The target is a DUF2188 domain-containing protein from an Alphaproteobacteria bacterium.

Target sequence: MMLGRHVYRVHPTEQGWTVTKEGEDHPRSGFPGREEAIAEAVRLAESDEPAKVTVDNGDGTIAEEWLFGSDPVTELGA

Starting antibody Fv, numbered sequentially along each chain: VH: EVQLQQPGPVLVKPGPSVKISCKASGFTFTKFYMHWVKQSHGKSLEWIGLVSPSSGFTYYNQQFKGKATLTVDTSSSTAYMDLNSLTSEDSAVYYCTRGESFSWDMDVWGTGTTVTVSS VL: QIVLTQSPALMAASPGEKVTITCSVSSSISSKSLHWYQQKSETSPKPWIYGTSNLASGVPVRFSGSGSGTSYSLTISSMEAEDAATYYCQQHQGPRATFGGGTKLEIK

This is the structural model for those sequences.
Amino acid sequence: MMLGRHVYRVHPTEQGWTVTKEGEDHPRSGFPGREEAIAEAVRLAESDEPAKVTVDNGDGTIAEEWLFGSDPVTELGA
Amino acid sequence: EVQLQQPGPVLVKPGPSVKISCKASGFTFTKFYMHWVKQSHGKSLEWIGLVSPSSGFTYYNQQFKGKATLTVDTSSSTAYMDLNSLTSEDSAVYYCTRGESFSWDMDVWGTGTTVTVSS
Amino acid sequence: QIVLTQSPALMAASPGEKVTITCSVSSSISSKSLHWYQQKSETSPKPWIYGTSNLASGVPVRFSGSGSGTSYSLTISSMEAEDAATYYCQQHQGPRATFGGGTKLEIK
Repeated sequence: MMLGRHVYRVHPTEQGWTVTKEGEDHPRSGFPGREEAIAEAVRLAESDEPAKVTVDNGDGTIAEEWLFGSDPVTELGA
Repeated sequence: EVQLQQPGPVLVKPGPSVKISCKASGFTFTKFYMHWVKQSHGKSLEWIGLVSPSSGFTYYNQQFKGKATLTVDTSSSTAYMDLNSLTSEDSAVYYCTRGESFSWDMDVWGTGTTVTVSS
Repeated sequence: QIVLTQSPALMAASPGEKVTITCSVSSSISSKSLHWYQQKSETSPKPWIYGTSNLASGVPVRFSGSGSGTSYSLTISSMEAEDAATYYCQQHQGPRATFGGGTKLEIK
């Protein structure tokens, strides 16, 4: 059932940067650097379309948002 | 004054490689990412890849893997692009440009280097 | 791979005319990831409009940008001779970028 995009979040932590997938209980991966976390989130999103990556600034704001794949087919359009 | 200085035009033969420099001045080199962009004759712009001066991390457009190699020398604040196995299709203007984030926020572009691969 | 198709490829406008240049994107992107560059002959591209609608520093207020999803545009409310240039749209996903083929705008 595809009602929306799979969402991957990149956000800072005390130990570095973390990639999480929305709807999962545990983080996917952690990295010392922001670039590594973004590269991994992009890799995951590309293999899990339709997807979205968001990057958190660490102050409650979102720095970046990127879409992967075509807009999802909704239940209304099926 | 923030600048990215590139060499003037170069004429090279098919087959070997060419290495193009991009010397940064007026900013903290290790706080930015260095991107390279190819502009083919007649207007196409293509992103080649980036290199992080602080870590040496590289990230390439798949179409340029094996063609371009991106490096930095932090002691001279210089980024380099090495193009191998030159053909006439490599003839283009090549720009370096800086970005503050691991994203696309290119505010300063180099002066461009025209590479002509002669037959 | 995301393809950006600009229209028209070439156009001309008289001083004072409204100009609209379009950028069609092969799949939805975030409007924050759509940018425009101005390039004049023999010079490097200049950032012009970022995040769809934000003017870069020094860009005249006669320029504007709009769009969402797969359809974006750059508008000049009243053409001036100095606006003759090539305009490129560009999108990105993280550090990965693709560019439109450009729109060459000439003054009549």

Every structure and change in binding described here is a computational prediction rather than an experimental observation.

Q: What does light-chain S28N/R96N do to the starting design?

A: It brings a large predicted loss. In the starting design, Ser28 in CDR-L1 hydrogen-bonds to target Asp71, while Arg96 in CDR-L3 rests against target Val42 and forms a salt bridge with Glu46. The variant has no reliable pose, but neutral asparagine cannot replace that charge pairing, a plausible cause.

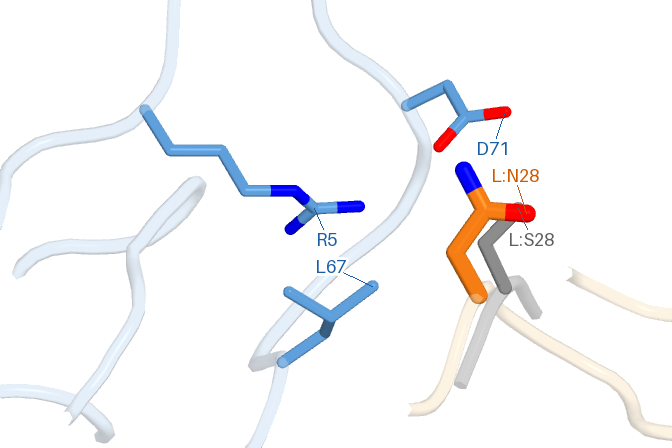
Light-chain S28N, overlaid on the earlier pose near target Arg5, Leu67 and Asp71, with the old side chain gray, the new orange and target residues blue. Throughout, dashed lines are the polar contacts of just the one model drawn; the text goes by what most predictions agree on, which may be fewer bonds.

Q: How does light-chain I29Y/S30Y fare?

A: Predicted binding is much weaker, and the starting design stays the running best. Both CDR-L1 residues originally graze target Leu67, and Ser30 also brushes Glu65. Tyrosines may be too bulky beside this target strand, though the modelled complex is too uncertain to show it.

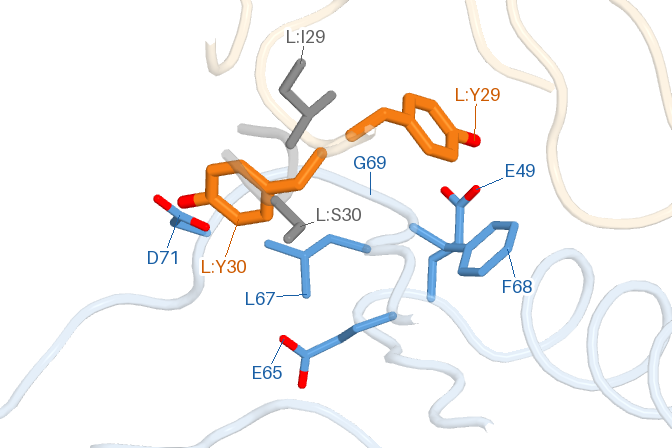
Light-chain I29Y/S30Y, with target residues including Glu65, Leu67 and Phe68.

Q: What follows from light-chain S28V/Q93L?

A: Computed binding goes down. Val28 cannot make the serine's hydrogen bond to target Asp71. In CDR-L3, Leu93 lies against target Trp66 and Phe68 but gives up the glutamine's bond to the Leu67 backbone. Heavy-chain Ser103 also loses its bond to target Glu64. Nonpolar contact seems a poor trade for these polar links.

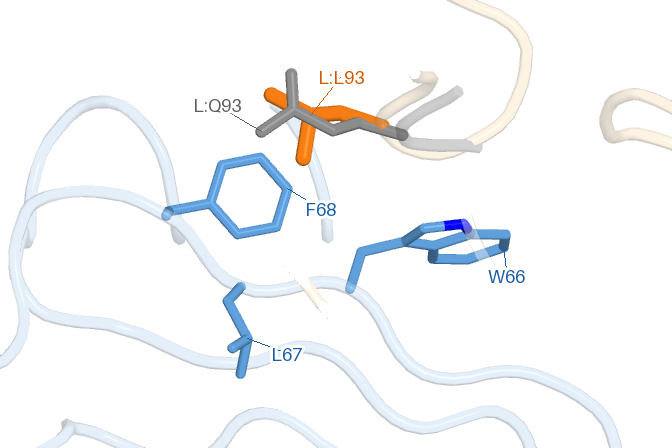
Light-chain Q93L beside target Trp66, Leu67 and Phe68.

Q: What happens with heavy-chain S52R/S103T?

A: The design ranks far lower and has no dependable pose. Ser52 in CDR-H2 sits at the edge of target Glu35, and Ser103 in CDR-H3 hydrogen-bonds to target Glu64. Arginine suits the nearby charge and threonine keeps a hydroxyl, so the problem may be their added bulk.

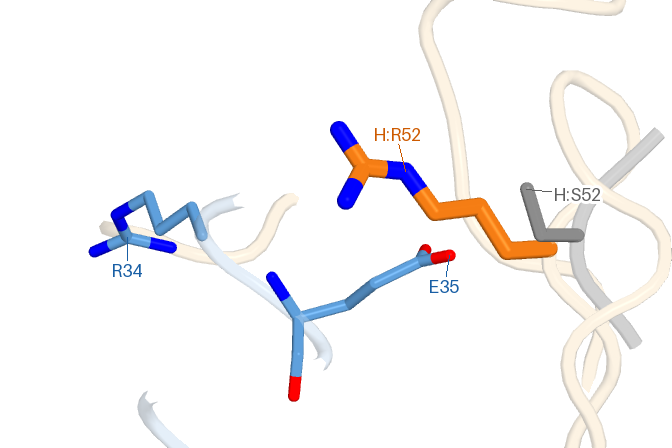
Heavy-chain S52R, overlaid on the earlier pose near target Arg34 and Glu35.

Q: What is the effect of light-chain I29V/S30N?

A: This step gives a predicted gain and becomes the running best. Val29 skims target Leu67 just as isoleucine does. Asn30 turns a faint contact into a hydrogen bond with the target's Glu65 backbone. The amide's reach to the strand probably helps, even as heavy-chain Ser103 loses its bond to target Glu64, although neither mutation is tested alone.

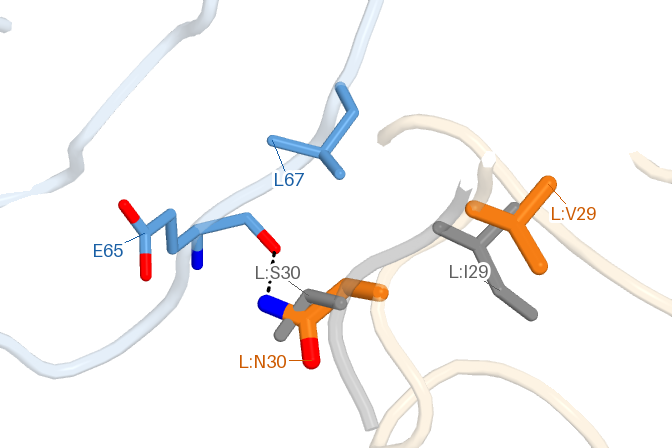
Light-chain I29V/S30N beside target Glu65 and Leu67.

Q: How does heavy-chain S52N/F57S compare with the running best?

A: It is predicted to weaken binding and is set aside. Asn52 gains a hydrogen bond to target Glu35, but Phe57 in CDR-H2 covers Glu35 and Glu36 on the target helix, and serine keeps no lasting contact. Light-chain Ser27 also leaves target Gly69. The lost packing apparently outweighs the new bond.

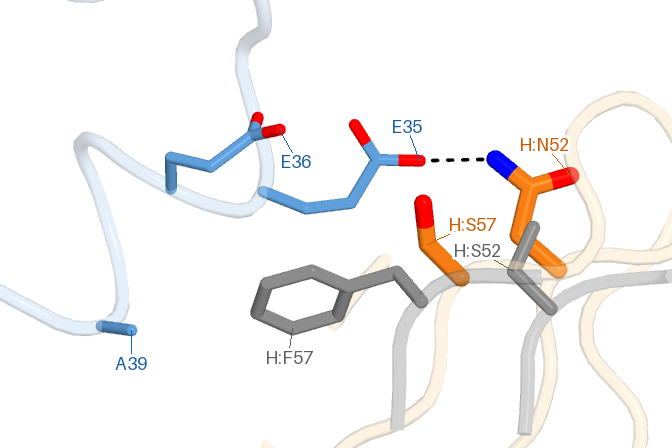
Heavy-chain S52N/F57S with target Glu35, Glu36 and Ala39.

Q: Where does light-chain H92V/R96W land?

A: It ranks far below the running best, with no trustworthy pose. His92 in CDR-L3 only grazes target Trp66, whereas Arg96 contacts target Val42 and pairs with Glu46. Tryptophan offers surface but no positive charge, so the missing salt bridge is again a suspect.

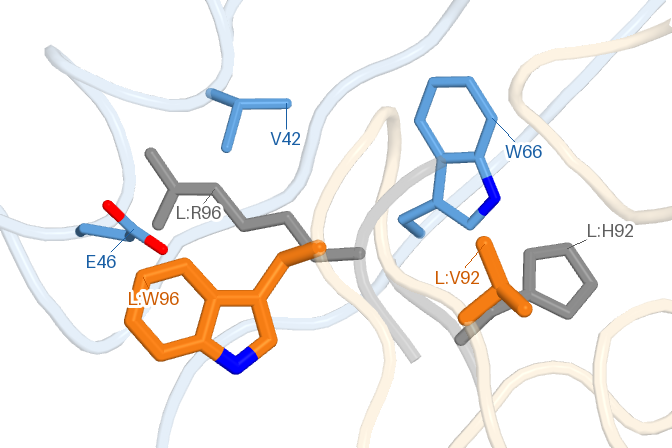
Light-chain H92V/R96W with target Val42, Glu46 and Trp66.

Q: What does heavy-chain S55V/F102K change?

A: Computed binding drops sharply. Ser55 in CDR-H2 lightly touches target Glu35, and valine holds no contact. Phe102 in CDR-H3 nestles against target Glu35 and Ile38, while lysine merely brushes Arg34, Asn57 and Glu64. This spot seems to favor a hydrophobic ring over a flexible charge, despite its acidic neighbors.

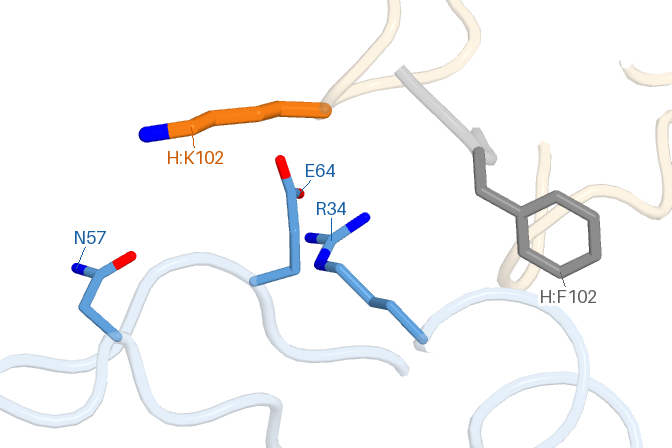
Heavy-chain F102K near target Arg34, Asn57 and Glu64, with the old binder overlaid on the new pose.

Q: What about heavy-chain F57M/F102Q with light-chain R96F?

A: The result is a large predicted loss. The step removes both heavy-chain rings lying on the target helix, along with the light-chain charge that pairs with target Glu46. No convincing pose emerges, and the blame cannot be divided among the mutations.

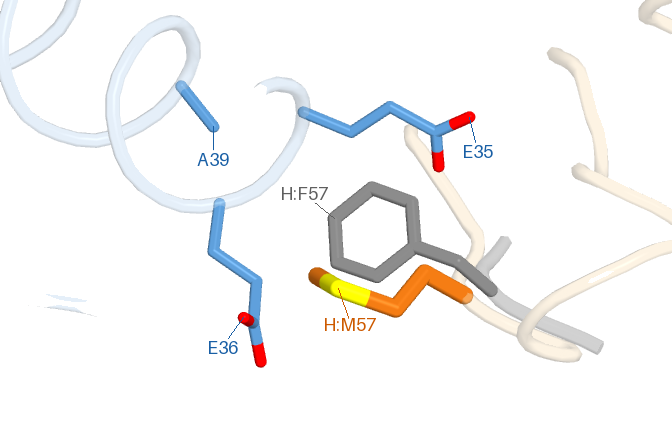
Heavy-chain F57M beside target Glu35, Glu36 and Ala39.

Q: How does heavy-chain S52A/D105G do?

A: Predicted binding is stronger, and both mutations join the running best. Ala52 barely reaches target Glu35, like the serine, and position 105 in CDR-H3 has no stable contact before or after. The gains lie elsewhere: heavy-chain Phe102 now meets target Trp66, and Ser103 hydrogen-bonds to Glu64 and Trp66, although light-chain Gln93 slips off target Phe68. Glycine may let the loop settle differently, and shedding a negative charge may suit this acidic surface.

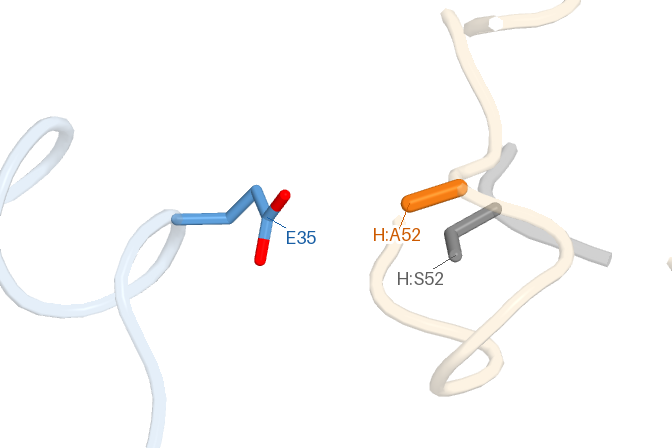
Heavy-chain S52A beside target Glu35.

Q: What comes of heavy-chain F102Y/S103E with light-chain Q93S?

A: The variant ranks lower. Tyr102 keeps contact with target Trp66 but loses Glu35 and Ile38. Glu103 gives up the serine's hydrogen bonds and sits close to target Glu64, where like charges probably repel. Light-chain Ser93 touches target Phe68 but lacks the glutamine's bond to the Leu67 backbone, perhaps being too short.

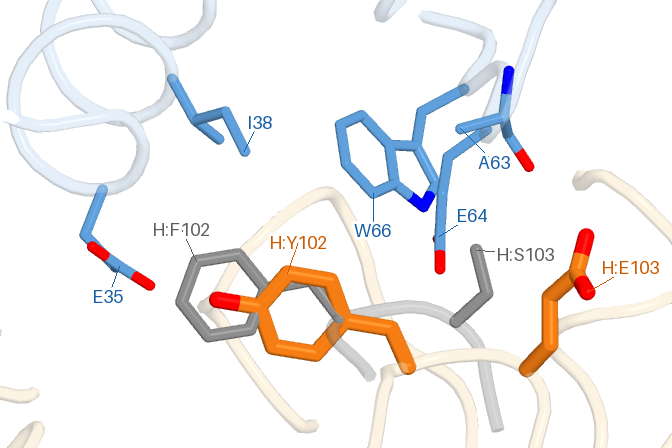
Heavy-chain F102Y/S103E with target residues including Ile38, Glu64 and Trp66.

Q: What does heavy-chain F57Y/S101R with light-chain R96K achieve?

A: Computed binding goes down. Tyr57 preserves the packing on target Glu35 and Glu36, Lys96 preserves the salt bridge to Glu46, and light-chain Gln93 regains target Phe68. In CDR-H3, Arg101 presses on target Glu64, which serine only skims, but also approaches target Arg34. Repulsion there is a possible cause, though the conservative swaps could contribute.

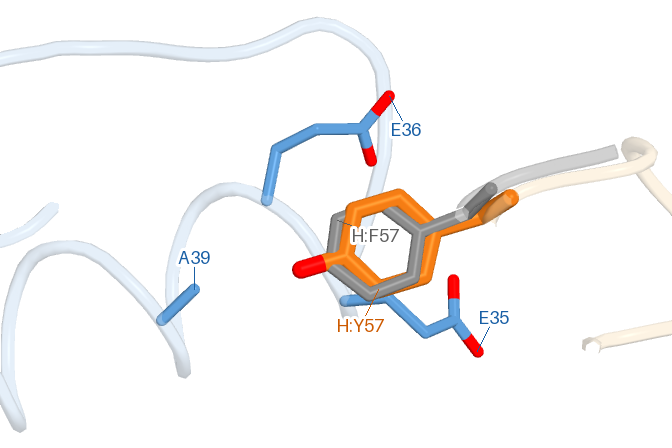
Heavy-chain F57Y beside target Glu35, Glu36 and Ala39.

Q: How does heavy-chain S103K with light-chain Q93D turn out?

A: Predicted binding is far weaker, and the pose is unresolved. The step replaces Ser103, bonded to target Glu64 and Trp66, and Gln93, bonded to the target's Leu67 backbone. Lysine may not fit the serine's place, while aspartate normally cannot donate a hydrogen bond and adds negative charge against an acidic target.

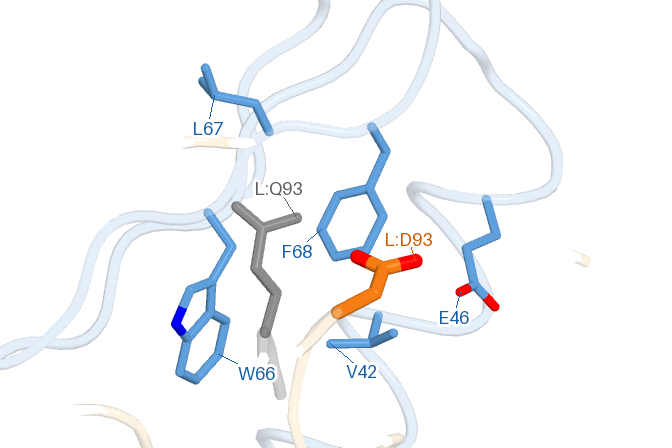
Light-chain Q93D, overlaid on the earlier pose near target Trp66, Leu67 and Phe68.

Q: What is the outcome of light-chain V29I/Q93N/G94P?

A: It is predicted to weaken binding greatly. Ile29 still grazes target Leu67, and Asn93 keeps the glutamine's contacts. Gly94 in CDR-L3 skims target Ile38, Val42 and Trp66; proline leans on Trp66, and neighboring Pro95 gains target Ala39. Heavy-chain Ser103 loses its bond to target Trp66. These contacts do not explain so large a drop, though proline may strain the loop.

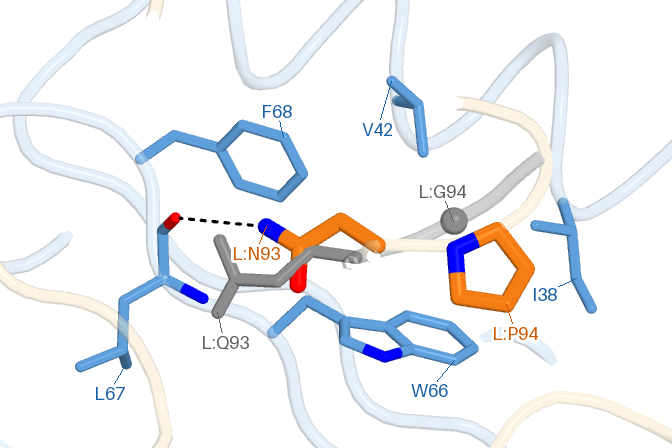
Light-chain Q93N/G94P with target residues including Val42, Trp66 and Leu67.

Q: How does heavy-chain S103Y with light-chain S27H/S28W rank?

A: It ranks much lower. Tyr103 spreads over target Glu64, Glu65 and Trp66 without the serine's hydrogen bonds. In CDR-L1, His27 abandons target Gly69 and just reaches Glu49, while Trp28 lies against Asp71 without bonding to it. Light-chain Gln93 shifts from target Trp66 to Phe68. Large rings appear to be poor substitutes for these serines.

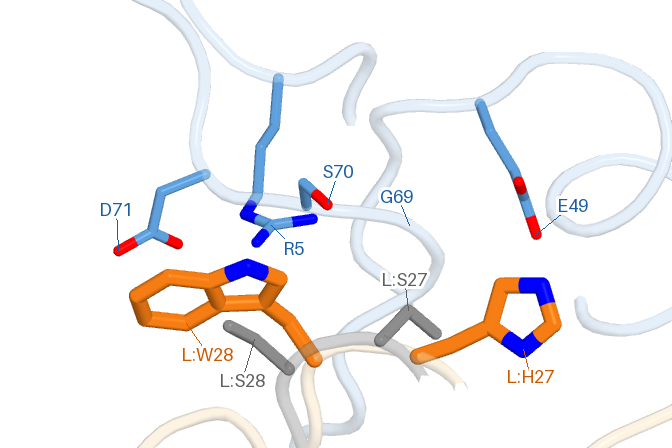
Light-chain S27H/S28W with target residues including Glu49, Gly69 and Asp71.

Q: What results from light-chain S28T/S33V/G94V?

A: Computed binding falls steeply, leaving no credible pose. In the running best, Ser28 bonds to target Asp71, while Ser33 in CDR-L1 and Gly94 both lie just beside target Trp66. Each replacement branches close to the backbone, so crowding is plausible but unconfirmed.

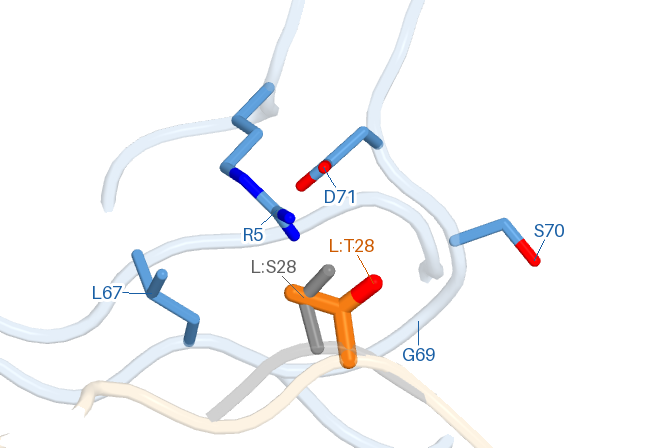
Light-chain S28T, overlaid on the earlier pose near target residues including Gly69 and Asp71.

Q: What does heavy-chain G99S/W104Q with light-chain Q93R do?

A: It yields a predicted gain, and all three mutations are kept. Arg93 retains the bond to the target's Leu67 backbone and packs against Phe68 instead of Trp66. CDR-H3 positions 99 and 104 have no stable target contact before or after. However, the backbone of heavy-chain Phe102 now hydrogen-bonds to target Glu64 and Trp66, and that of Ser103 to Glu64, while Ser103 loses its Trp66 bond. A reshaped loop and arginine's positive charge may both help.

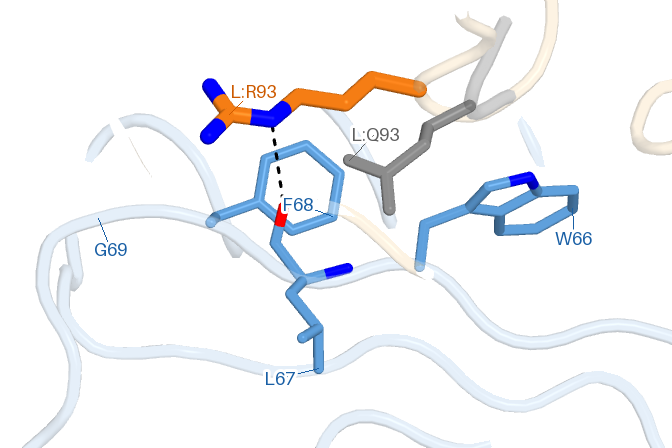
Light-chain Q93R beside target Trp66, Leu67, Phe68 and Gly69.

The best design overall carries heavy-chain S52A/G99S/W104Q/D105G and light-chain I29V/S30N/Q93R. Its predicted binding is far stronger than the starting design's, and its interface is modelled with confidence.

Final sequence: VH: EVQLQQPGPVLVKPGPSVKISCKASGFTFTKFYMHWVKQSHGKSLEWIGLVAPSSGFTYYNQQFKGKATLTVDTSSSTAYMDLNSLTSEDSAVYYCTRSESFSQGMDVWGTGTTVTVSS VL: QIVLTQSPALMAASPGEKVTITCSVSSSVNSKSLHWYQQKSETSPKPWIYGTSNLASGVPVRFSGSGSGTSYSLTISSMEAEDAATYYCQQHRGPRATFGGGTKLEIK

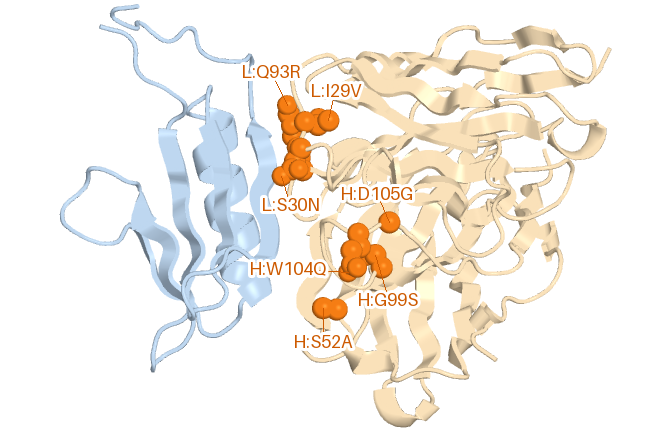
The final complex, with the target pale blue, the binder pale orange and side chains that differ from the start as orange spheres.

Q: What does this target want from a binder?

A: Along the target helix, the predictions favor aromatic side chains. Heavy-chain Tyr33 hydrogen-bonds to Glu35, Phe57 and Tyr59 together cover Glu35, Glu36 and Ala39, and Phe102 spans Glu35, Ile38 and the strand's Trp66. They also favor a positive charge at light-chain 96, preferably the original arginine, facing target Glu46.

Along the target strand and following loop, they favor well-placed hydrogen bonds: heavy-chain Ser103 to target Glu64, light-chain Asn30 and Arg93 to the target backbone at Glu65 and Leu67, and light-chain Ser28 to target Asp71. Small residues fare best at heavy-chain 52 and light-chain 27 and 94, and changes to CDR-H3 residues that do not touch the target may help seat that loop.

The predictions argue against stripping away the aromatic rings, neutralizing light-chain Arg96, enlarging the contact serines, or placing like charges near target Glu64 or Arg34. Because every step combines mutations, these preferences are inferences from patterns rather than isolated effects.